The starting design was a 122-residue nanobody that sat against the loops and strands of a SUKH-3 domain-containing protein from an unclassified Streptomyces.

Target sequence: MTGPWRRSREWVDARFTEGGWYPGRDIGEAALARLAGPMTAAYREDGRYGMELFPAAAAFLREHAEVALRLGARPSDRLVFSPHLVHRSAAAAAAELARGLGRRVFTIGYDADEGAVFYIDEDGRFFYEFWEELHFVGGDKYEAFGGPVFGGPDAEDFYTAAPAPR

Starting nanobody: QVQLVESGGGLVQPGGSLRLSCAASGFIPKIIYMGWYRQAPGKQRELVARFSSRGDTKYADSVKGRFTISGDNAKNTVYLQMNSLKPEDTAVYYCNAKIFDESSPVVFQDYWGQGTQVTVSS

Structure prediction before any mutation:
Amino acid sequence: MTGPWRRSREWVDARFTEGGWYPGRDIGEAALARLAGPMTAAYREDGRYGMELFPAAAAFLREHAEVALRLGARPSDRLVFSPHLVHRSAAAAAAELARGLGRRVFTIGYDADEGAVFYIDEDGRFFYEFWEELHFVGGDKYEAFGGPVFGGPDAEDFYTAAPAPR
Amino acid sequence: QVQLVESGGGLVQPGGSLRLSCAASGFIPKIIYMGWYRQAPGKQRELVARFSSRGDTKYADSVKGRFTISGDNAKNTVYLQMNSLKPEDTAVYYCNAKIFDESSPVVFQDYWGQGTQVTVSS
Repeated sequence: MTGPWRRSREWVDARFTEGGWYPGRDIGEAALARLAGPMTAAYREDGRYGMELFPAAAAFLREHAEVALRLGARPSDRLVFSPHLVHRSAAAAAAELARGLGRRVFTIGYDADEGAVFYIDEDGRFFYEFWEELHFVGGDKYEAFGGPVFGGPDAEDFYTAAPAPR
Repeated sequence: QVQLVESGGGLVQPGGSLRLSCAASGFIPKIIYMGWYRQAPGKQRELVARFSSRGDTKYADSVKGRFTISGDNAKNTVYLQMNSLKPEDTAVYYCNAKIFDESSPVVFQDYWGQGTQVTVSS
């Protein structure tokens, strides 16, 4: 979804930079395993969705893990890409999303203010679980975090069903 | 540990009103949201309403226009005003809170009350 308030790539990069990101960032394999491992363990413990780290999720987390985006004026308005801190309660939503999409998904972070959970699928598409409602956020990093969901005033207008797999 | 204490349930005639309260007590880190779920006999537990620490609200379609959730963040309390009650609203109503605690190894934790019975019958 592209609206009249879609932000530039530079705007998105600035938001990520403020949160600790920089071009070419790579936390390395050991750190990636430490951050993703608890989430894969949570999927397995839940029993409905055993998921290992797939390439799109690995690539995103290597570059963006532990980045915290500040998209509002208040200190509590932040999105955090720390999957190792999100409870396995996200595992049920991941299973449902994967089933509906016909694609694998991986938990990549959370919204510290709203308590929502973020996912990436194997095609690099971004999703947002909120109160058992699954919402497509964007087809890549810039569409997701610079689009109408996070780059505009009408976040509520983006509550739609997940798109069909490509 | 956070404890959730519900009150306000009871028996009411169709068309009547009830007001539920849920207070969080104990050592309370940041509350992200509080809300109400309900479970009727033989049915799955379902969301009724949510009130976020920012003042945002969400409602199940089946209760929109009849139920109002509100909260007092200073008291860690959420209220559910239920008007125009129908027999299909009969259920156990559970308070839920999602807590954010950066000092915990897992930053989100869900807490649930014991439930309060709401019965709507003539």

Every structure here was modelled, and every verdict on binding is a prediction drawn from those models, not a measurement. Residues are numbered sequentially along each chain, without an antibody numbering scheme.

Lys30 in CDR1 formed a salt bridge with the target's Asp113, and Arg54 in CDR2 with Asp113 and Glu114. The binder's Tyr33 and Arg50 lay against the target's Trp131. From CDR3, Phe100, Val107 and Phe108 gathered around the target's Tyr110, while Glu102 paired with its Arg78.

The first candidate carried Val107Tyr and Phe108Leu. Val107 had shared a backbone hydrogen bond with the target's Leu85 and touched Tyr110, while Phe108 covered Tyr110 and Gly115. The variant was predicted to bind more weakly than the parent sequence. It could not be placed reliably; enlarging one side chain while shrinking its neighbour may have spoiled the fit around Tyr110.

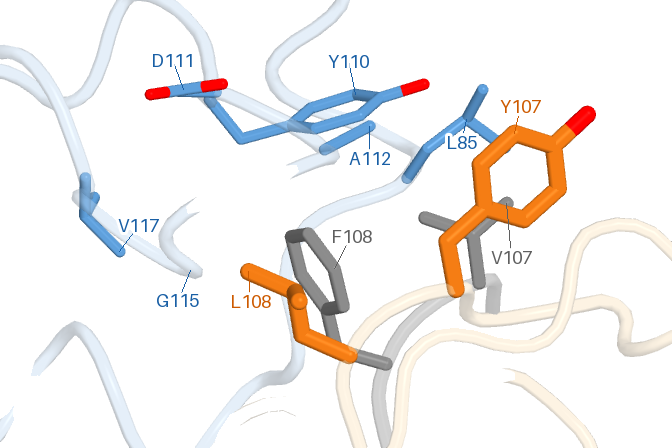
Val107Tyr and Phe108Leu near the target's Leu85, Tyr110 and Gly115, with old side chains gray, new ones orange and target residues blue. Only one of the repeated predictions is pictured each time, with dashes for its possible hydrogen bonds; the text goes by what most predictions agree on, which may be fewer bonds.

Lys30Arg and Arg54Phe altered both residues that paired with the target's Asp113. Were the binder to take them on, the expected result would be a loss of binding. No dependable pose emerged. Arginine kept the charge at position 30, so the likelier cost was an uncharged ring facing the acidic loop.

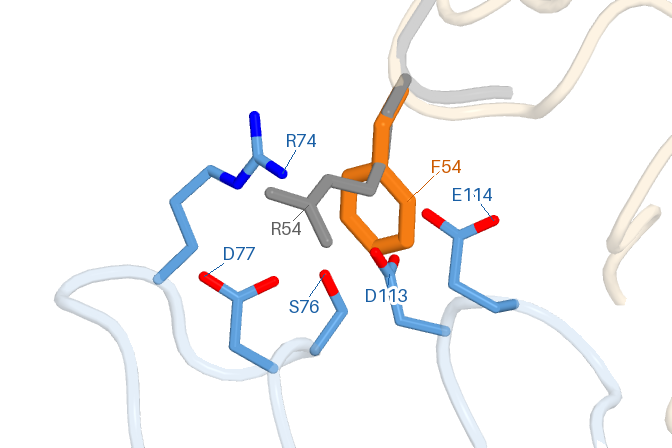
Arg54Phe, overlaid on the parent pose, near the target's Asp77, Asp113 and Glu114.

Arg54Ile replaced the same arginine, alongside Asp110Ser at a CDR3 residue that only grazed the target's Ser89. The model pointed to impaired binding, with the placement uncertain. Isoleucine cannot pair with a carboxylate, which may explain the result.

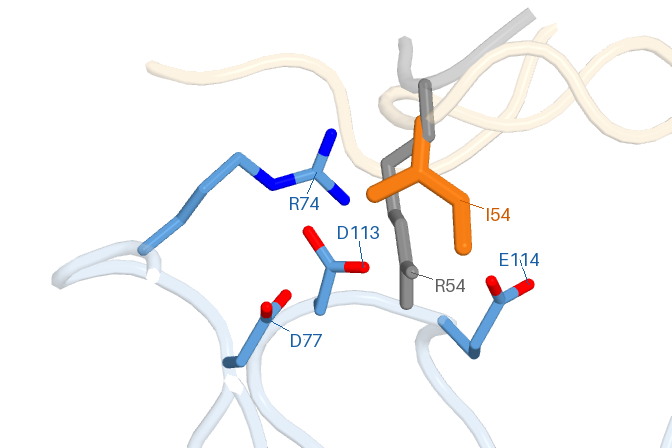
Arg54Ile, overlaid on the parent pose, beside the target's Asp113 and Glu114.

Lys30Leu removed a charge partner of the target's Asp113, and Pro105Gln changed a CDR3 residue that brushed His84 and Leu85. With both made, the binder was expected to grip more loosely. Its position was unresolved. Either the missing salt bridge or a CDR3 loosened by losing proline could have been responsible.

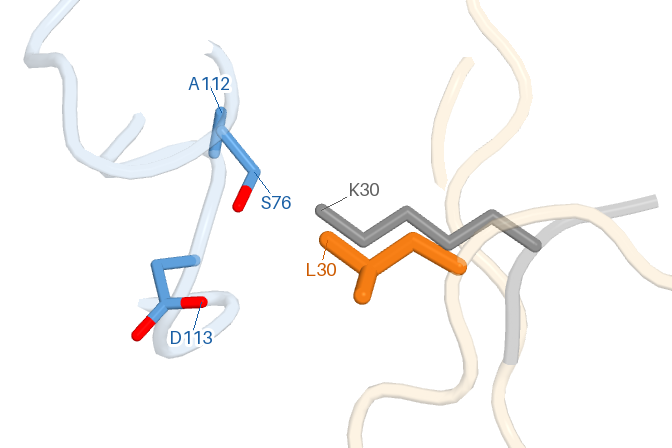
Lys30Leu near the target's Ala112 and Asp113.

Arg54Tyr, at the contact with the target's Asp113 and Glu114, came with Pro105Ile, at the light contact with His84 and Leu85. The computed verdict was detrimental, and no convincing complex formed. Tyrosine can donate a hydrogen bond, but that was probably a poor substitute for a positive charge.

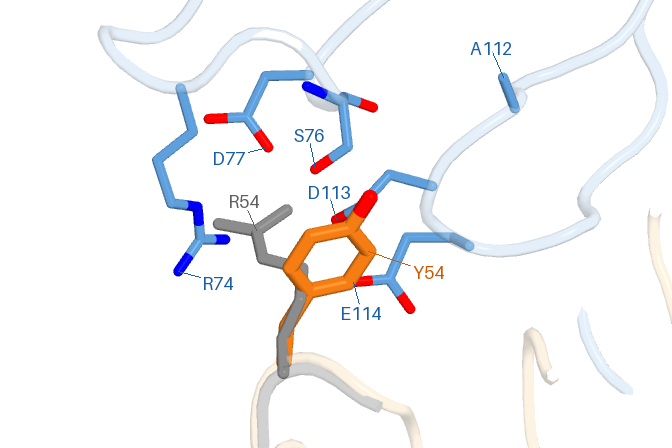
Arg54Tyr, superimposed on the parent pose, near the target's Arg74, Asp113 and Glu114.

Arg54Tyr was then combined with Lys58Glu, at a CDR2 position with no lasting target contact. The model suggested lower affinity than the parent's and offered no trustworthy pose. The shared tyrosine was the natural suspect, although added negative charge near an acidic surface may also have mattered.

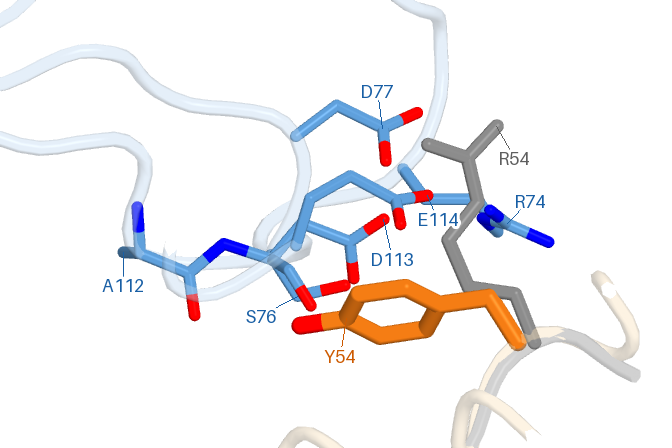
Arg54Tyr from the Lys58Glu candidate, overlaid on the parent pose, near the target's Asp113 and Glu114.

Tyr33Lys replaced a ring resting on the target's Trp131, while Ser53Ala trimmed a CDR2 residue that had no consistent partner. Weaker binding was predicted. The binder found no settled position, perhaps because a flexible lysine covered the flat indole less well than tyrosine had.

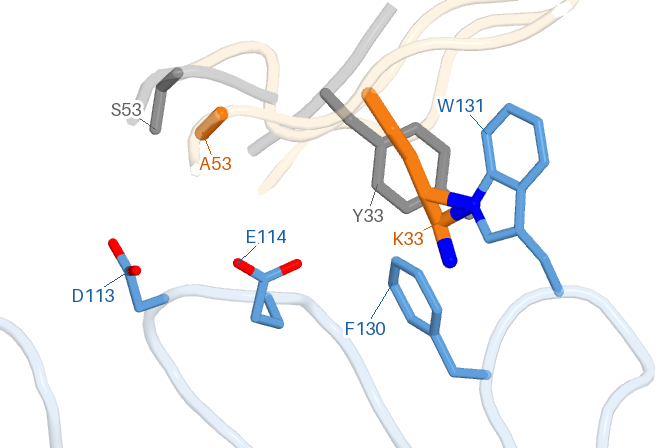
Tyr33Lys and Ser53Ala near the target's Asp113, Glu114 and Trp131.

Ile32Thr changed a CDR1 residue that skimmed the target's Glu114 and Gly115, and Asp56Asn a CDR2 residue without a steady contact. Adopting the pair was predicted to bring a large improvement in binding, and this candidate became the parent sequence.

The pose shifted. Thr32 hydrogen-bonded to the backbone of the target's Ala112 and nestled against Asp113 and Glu114. Asn56 and the binder's Ser52 both hydrogen-bonded to Glu114, and Lys30 settled against Ala112 and Asp113. Glu102 gave up its salt bridge, and Val107 its packing against Leu85. A small polar residue probably suited the acidic loop better than isoleucine, and the amide at position 56 could donate a hydrogen bond where aspartate would have been repelled. Neither mutation was tested alone.

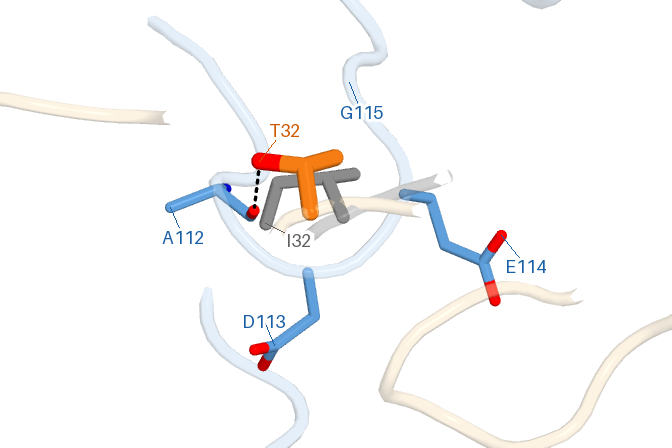
Ile32Thr against the target's Ala112, Asp113, Glu114 and Gly115.

On this new parent, Arg50Tyr altered a contact with the target's Trp131, and Phe100Ser one with Tyr110 and Ala112. The model indicated severely impaired binding and could not position the binder with confidence. Serine offered little of phenylalanine's nonpolar surface, and tyrosine lacked a cation to set against the indole; either may have counted.

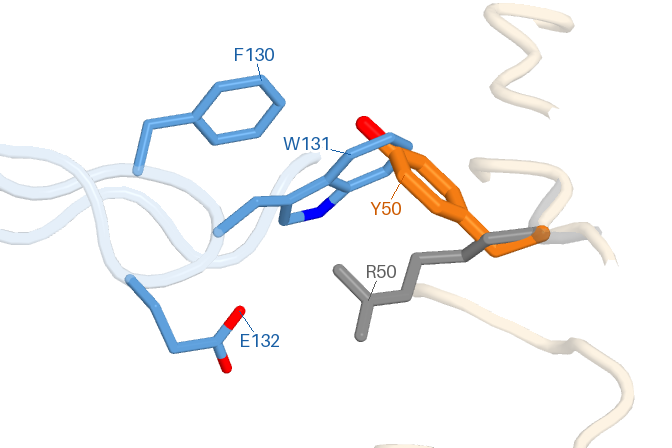
Arg50Tyr, overlaid on the parent pose, near the target's Phe130, Trp131 and Glu132.

Glu102Gln and Val106Tyr both lay in CDR3, where Glu102 no longer had a regular partner and Val106 rested against the target's Leu85 and His87. Once mutated, the binder was expected to hold far more loosely. No reliable pose remained. Tyrosine may have been too large for the space valine had filled.

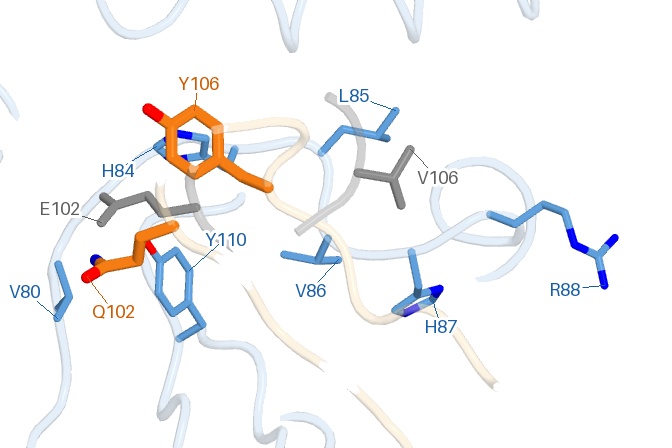
Val106Tyr and Glu102Gln, overlaid on the parent pose, near the target's Leu85 and His87.

Arg54Lys was paired with Phe108Tyr. Arg54 now formed salt bridges with the target's Asp77, Asp111, Asp113 and Glu114, despite the like charge of Arg74 nearby. Phe108 shared a backbone hydrogen bond with the target's Val86 and lay among Tyr110, Ala112 and Gly115. These conservative mutations were computed to be strongly detrimental, leaving the placement in doubt. Lysine may have lacked arginine's ability to span several carboxylates, or the added hydroxyl may not have fitted at position 108.

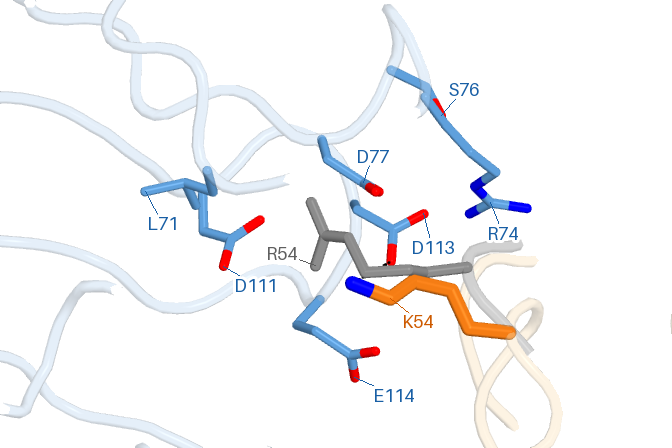
Arg54Lys among the target's Arg74, Asp77, Asp111, Asp113 and Glu114.

Thr32Leu changed the residue hydrogen-bonded to the target's Ala112. Val107Leu lengthened one that touched His84, Val86 and Tyr110 and bonded to the Leu85 backbone. The model put affinity far below the parent's. Leu32 only skirted the acidic loop, while Leu107 met Leu85 and Tyr110 without the backbone bond. The binder's Lys30 and Phe100 lost touch with Ala112, and Ser53 lost a hydrogen bond to Asp113, suggesting that the extra bulk had eased the binder away.

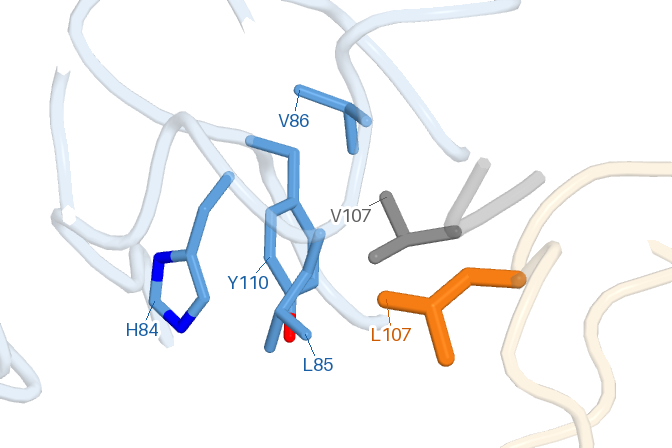
Val107Leu beside the target's His84, Leu85, Val86 and Tyr110.

Thr32Tyr and Val107Phe put rings at those same positions, facing the target's acidic loop and its Val86 and Tyr110. Much weaker binding was predicted, and no credible pose was found. As with the leucines, crowding at one or both sites was a plausible cause.

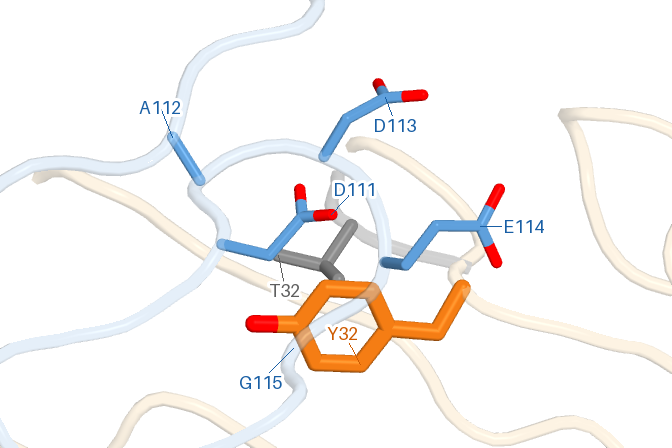
Thr32Tyr near the target's Ala112, Asp113 and Glu114.

Arg54Asp reversed the charge facing the target's carboxylates, and Phe108Ile removed the ring beside its Tyr110 and Gly115. Together they were expected to cause a large loss of binding. The model gave no firm placement. Aspartate would presumably be repelled here, and a branched isoleucine may not have matched the ring's shape.

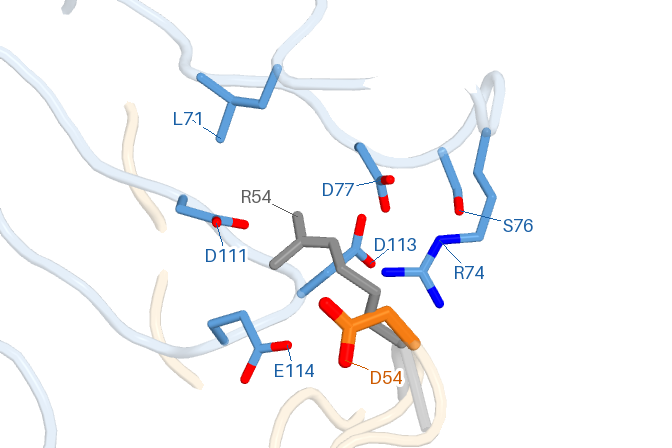
Arg54Asp, overlaid on the parent pose, among the target's Asp77, Asp111, Asp113 and Glu114.

Ser53Leu replaced a serine that had come to hydrogen-bond with the target's Asp113, including its backbone, while Glu102Ile changed an unengaged residue. The model reported greatly impaired binding and an uncertain pose. Leucine could not keep the hydroxyl's bonds, but the contacts alone did not establish which mutation mattered or why.

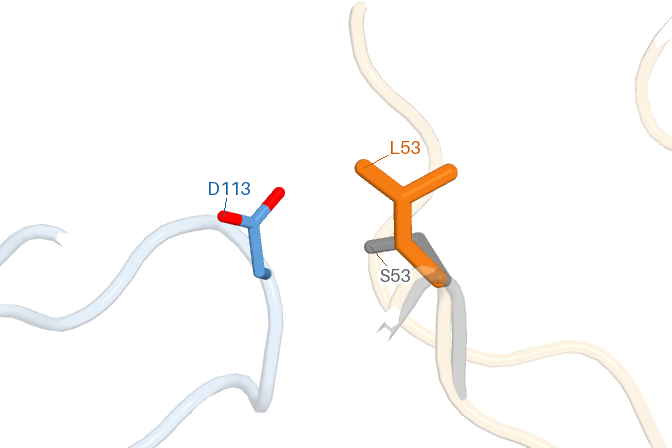
Ser53Leu, overlaid on the parent pose, beside the target's Asp113.

Arg50Tyr returned at the contact with the target's Trp131, this time with Phe108Ser at the site bounded by Val86, Tyr110, Ala112 and Gly115. The binder was predicted to grip far less tightly, and it could not be located reliably. Serine probably left that site unfilled, though the recurring tyrosine may have shared the blame.

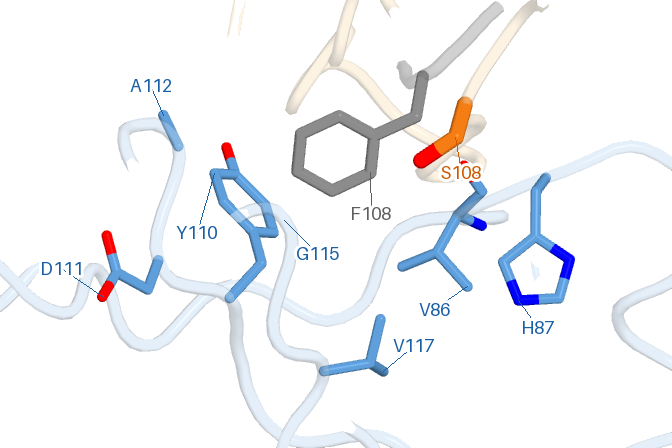
Phe108Ser, overlaid on the parent pose, near the target's Val86, Tyr110, Ala112 and Gly115.

Ser53Trp again replaced the serine bonded to the target's Asp113, and Lys98Arg changed a CDR3 residue with no persistent contact. The computed verdict was beneficial, and both mutations entered the parent sequence.

Trp53 made no stable contact, whereas Arg98 reached the target's His87. The binder's Asn56 now touched Trp131, Lys58 formed a salt bridge with Glu132, and Val107 bonded to the Val86 backbone. Lys30 and Thr32 both parted from Ala112. The gain may have come from this redistribution of contacts, though neither mutation could be credited separately. The hydrogen bonds from Ser53 and Thr32 were evidently dispensable in this setting.

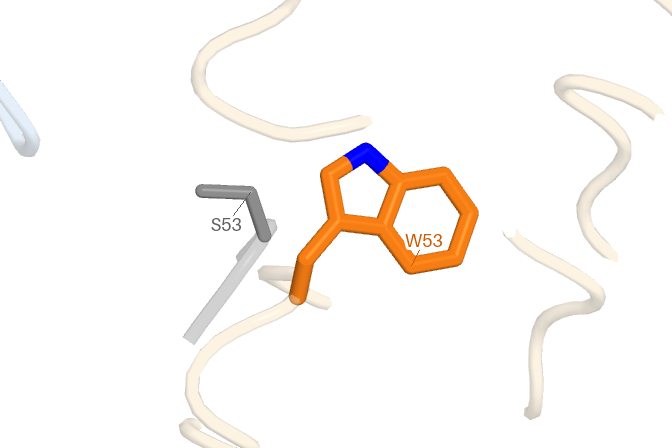
Ser53Trp, with the earlier binder laid onto the new pose and no target residue near enough to draw.

Asn56Leu replaced the amide that bonded to the target's Glu114 and touched Trp131, while Phe100Asp replaced a ring against Tyr110. The model suggested much lower affinity. Leu56 lay against Phe130 and Trp131, but neither it nor the binder's Ser52 bonded to Glu114, and Asp100 held no contact. Arg98 left His87, and Val107 moved from His84 toward Leu85. The new nonpolar contacts apparently could not repay the lost hydrogen bonds and aromatic packing.

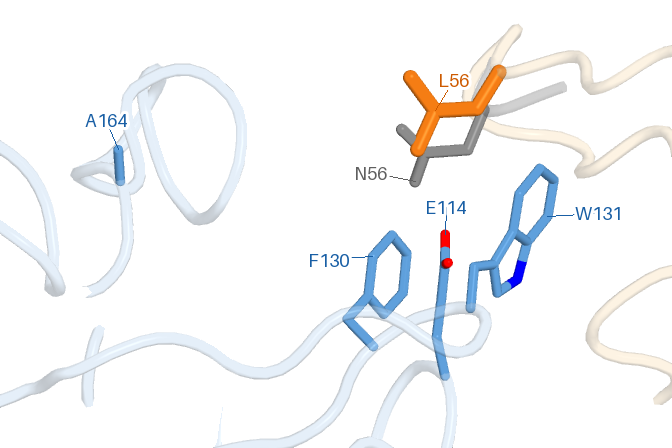
Asn56Leu near the target's Glu114, Phe130 and Trp131.

The best design overall carried Ile32Thr, Ser53Trp, Asp56Asn and Lys98Arg. It was predicted to bind far better than the start, with moderate confidence in the modelled interface.

Final nanobody: QVQLVESGGGLVQPGGSLRLSCAASGFIPKITYMGWYRQAPGKQRELVARFSWRGNTKYADSVKGRFTISGDNAKNTVYLQMNSLKPEDTAVYYCNARIFDESSPVVFQDYWGQGTQVTVSS

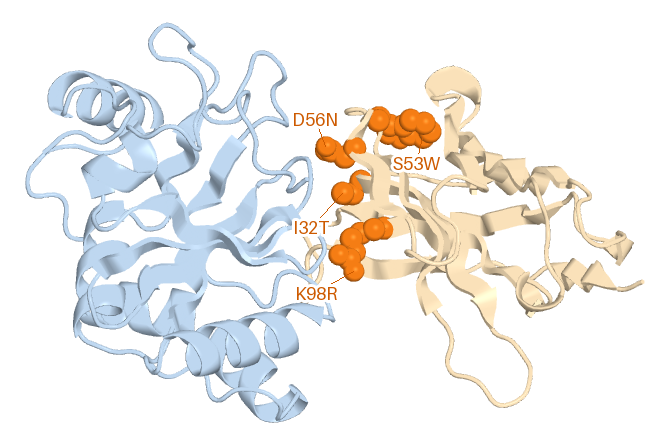
The final complex, with the target pale blue, the binder pale orange and the side chains that differ from the start as orange spheres.

The predictions favored a binder that met the target's Asp77, Asp113 and Glu114 with positive charges and hydrogen-bond donors: Arg54 and Lys30 for salt bridges, Ser52 and Asn56 for Glu114, and a small polar Thr32 alongside. Around the target's Trp131 they favored the ring of Tyr33 and the long cations Arg50 and Lys58, which also paired with Glu132. The target's surface from His84 to His87, together with Tyr110, suited compact valines at binder positions 106 and 107, phenylalanines at 100 and 108, backbone hydrogen bonds to Val86, and Arg98 against His87.

They disfavored replacing Arg54, even in a candidate that used lysine, as well as adding bulk at 32, 106 or 107, changing either phenylalanine, and placing negative charge against the acidic loop. Because every candidate carried a pair of mutations, these preferences are inferences, best supported where the same position was varied repeatedly.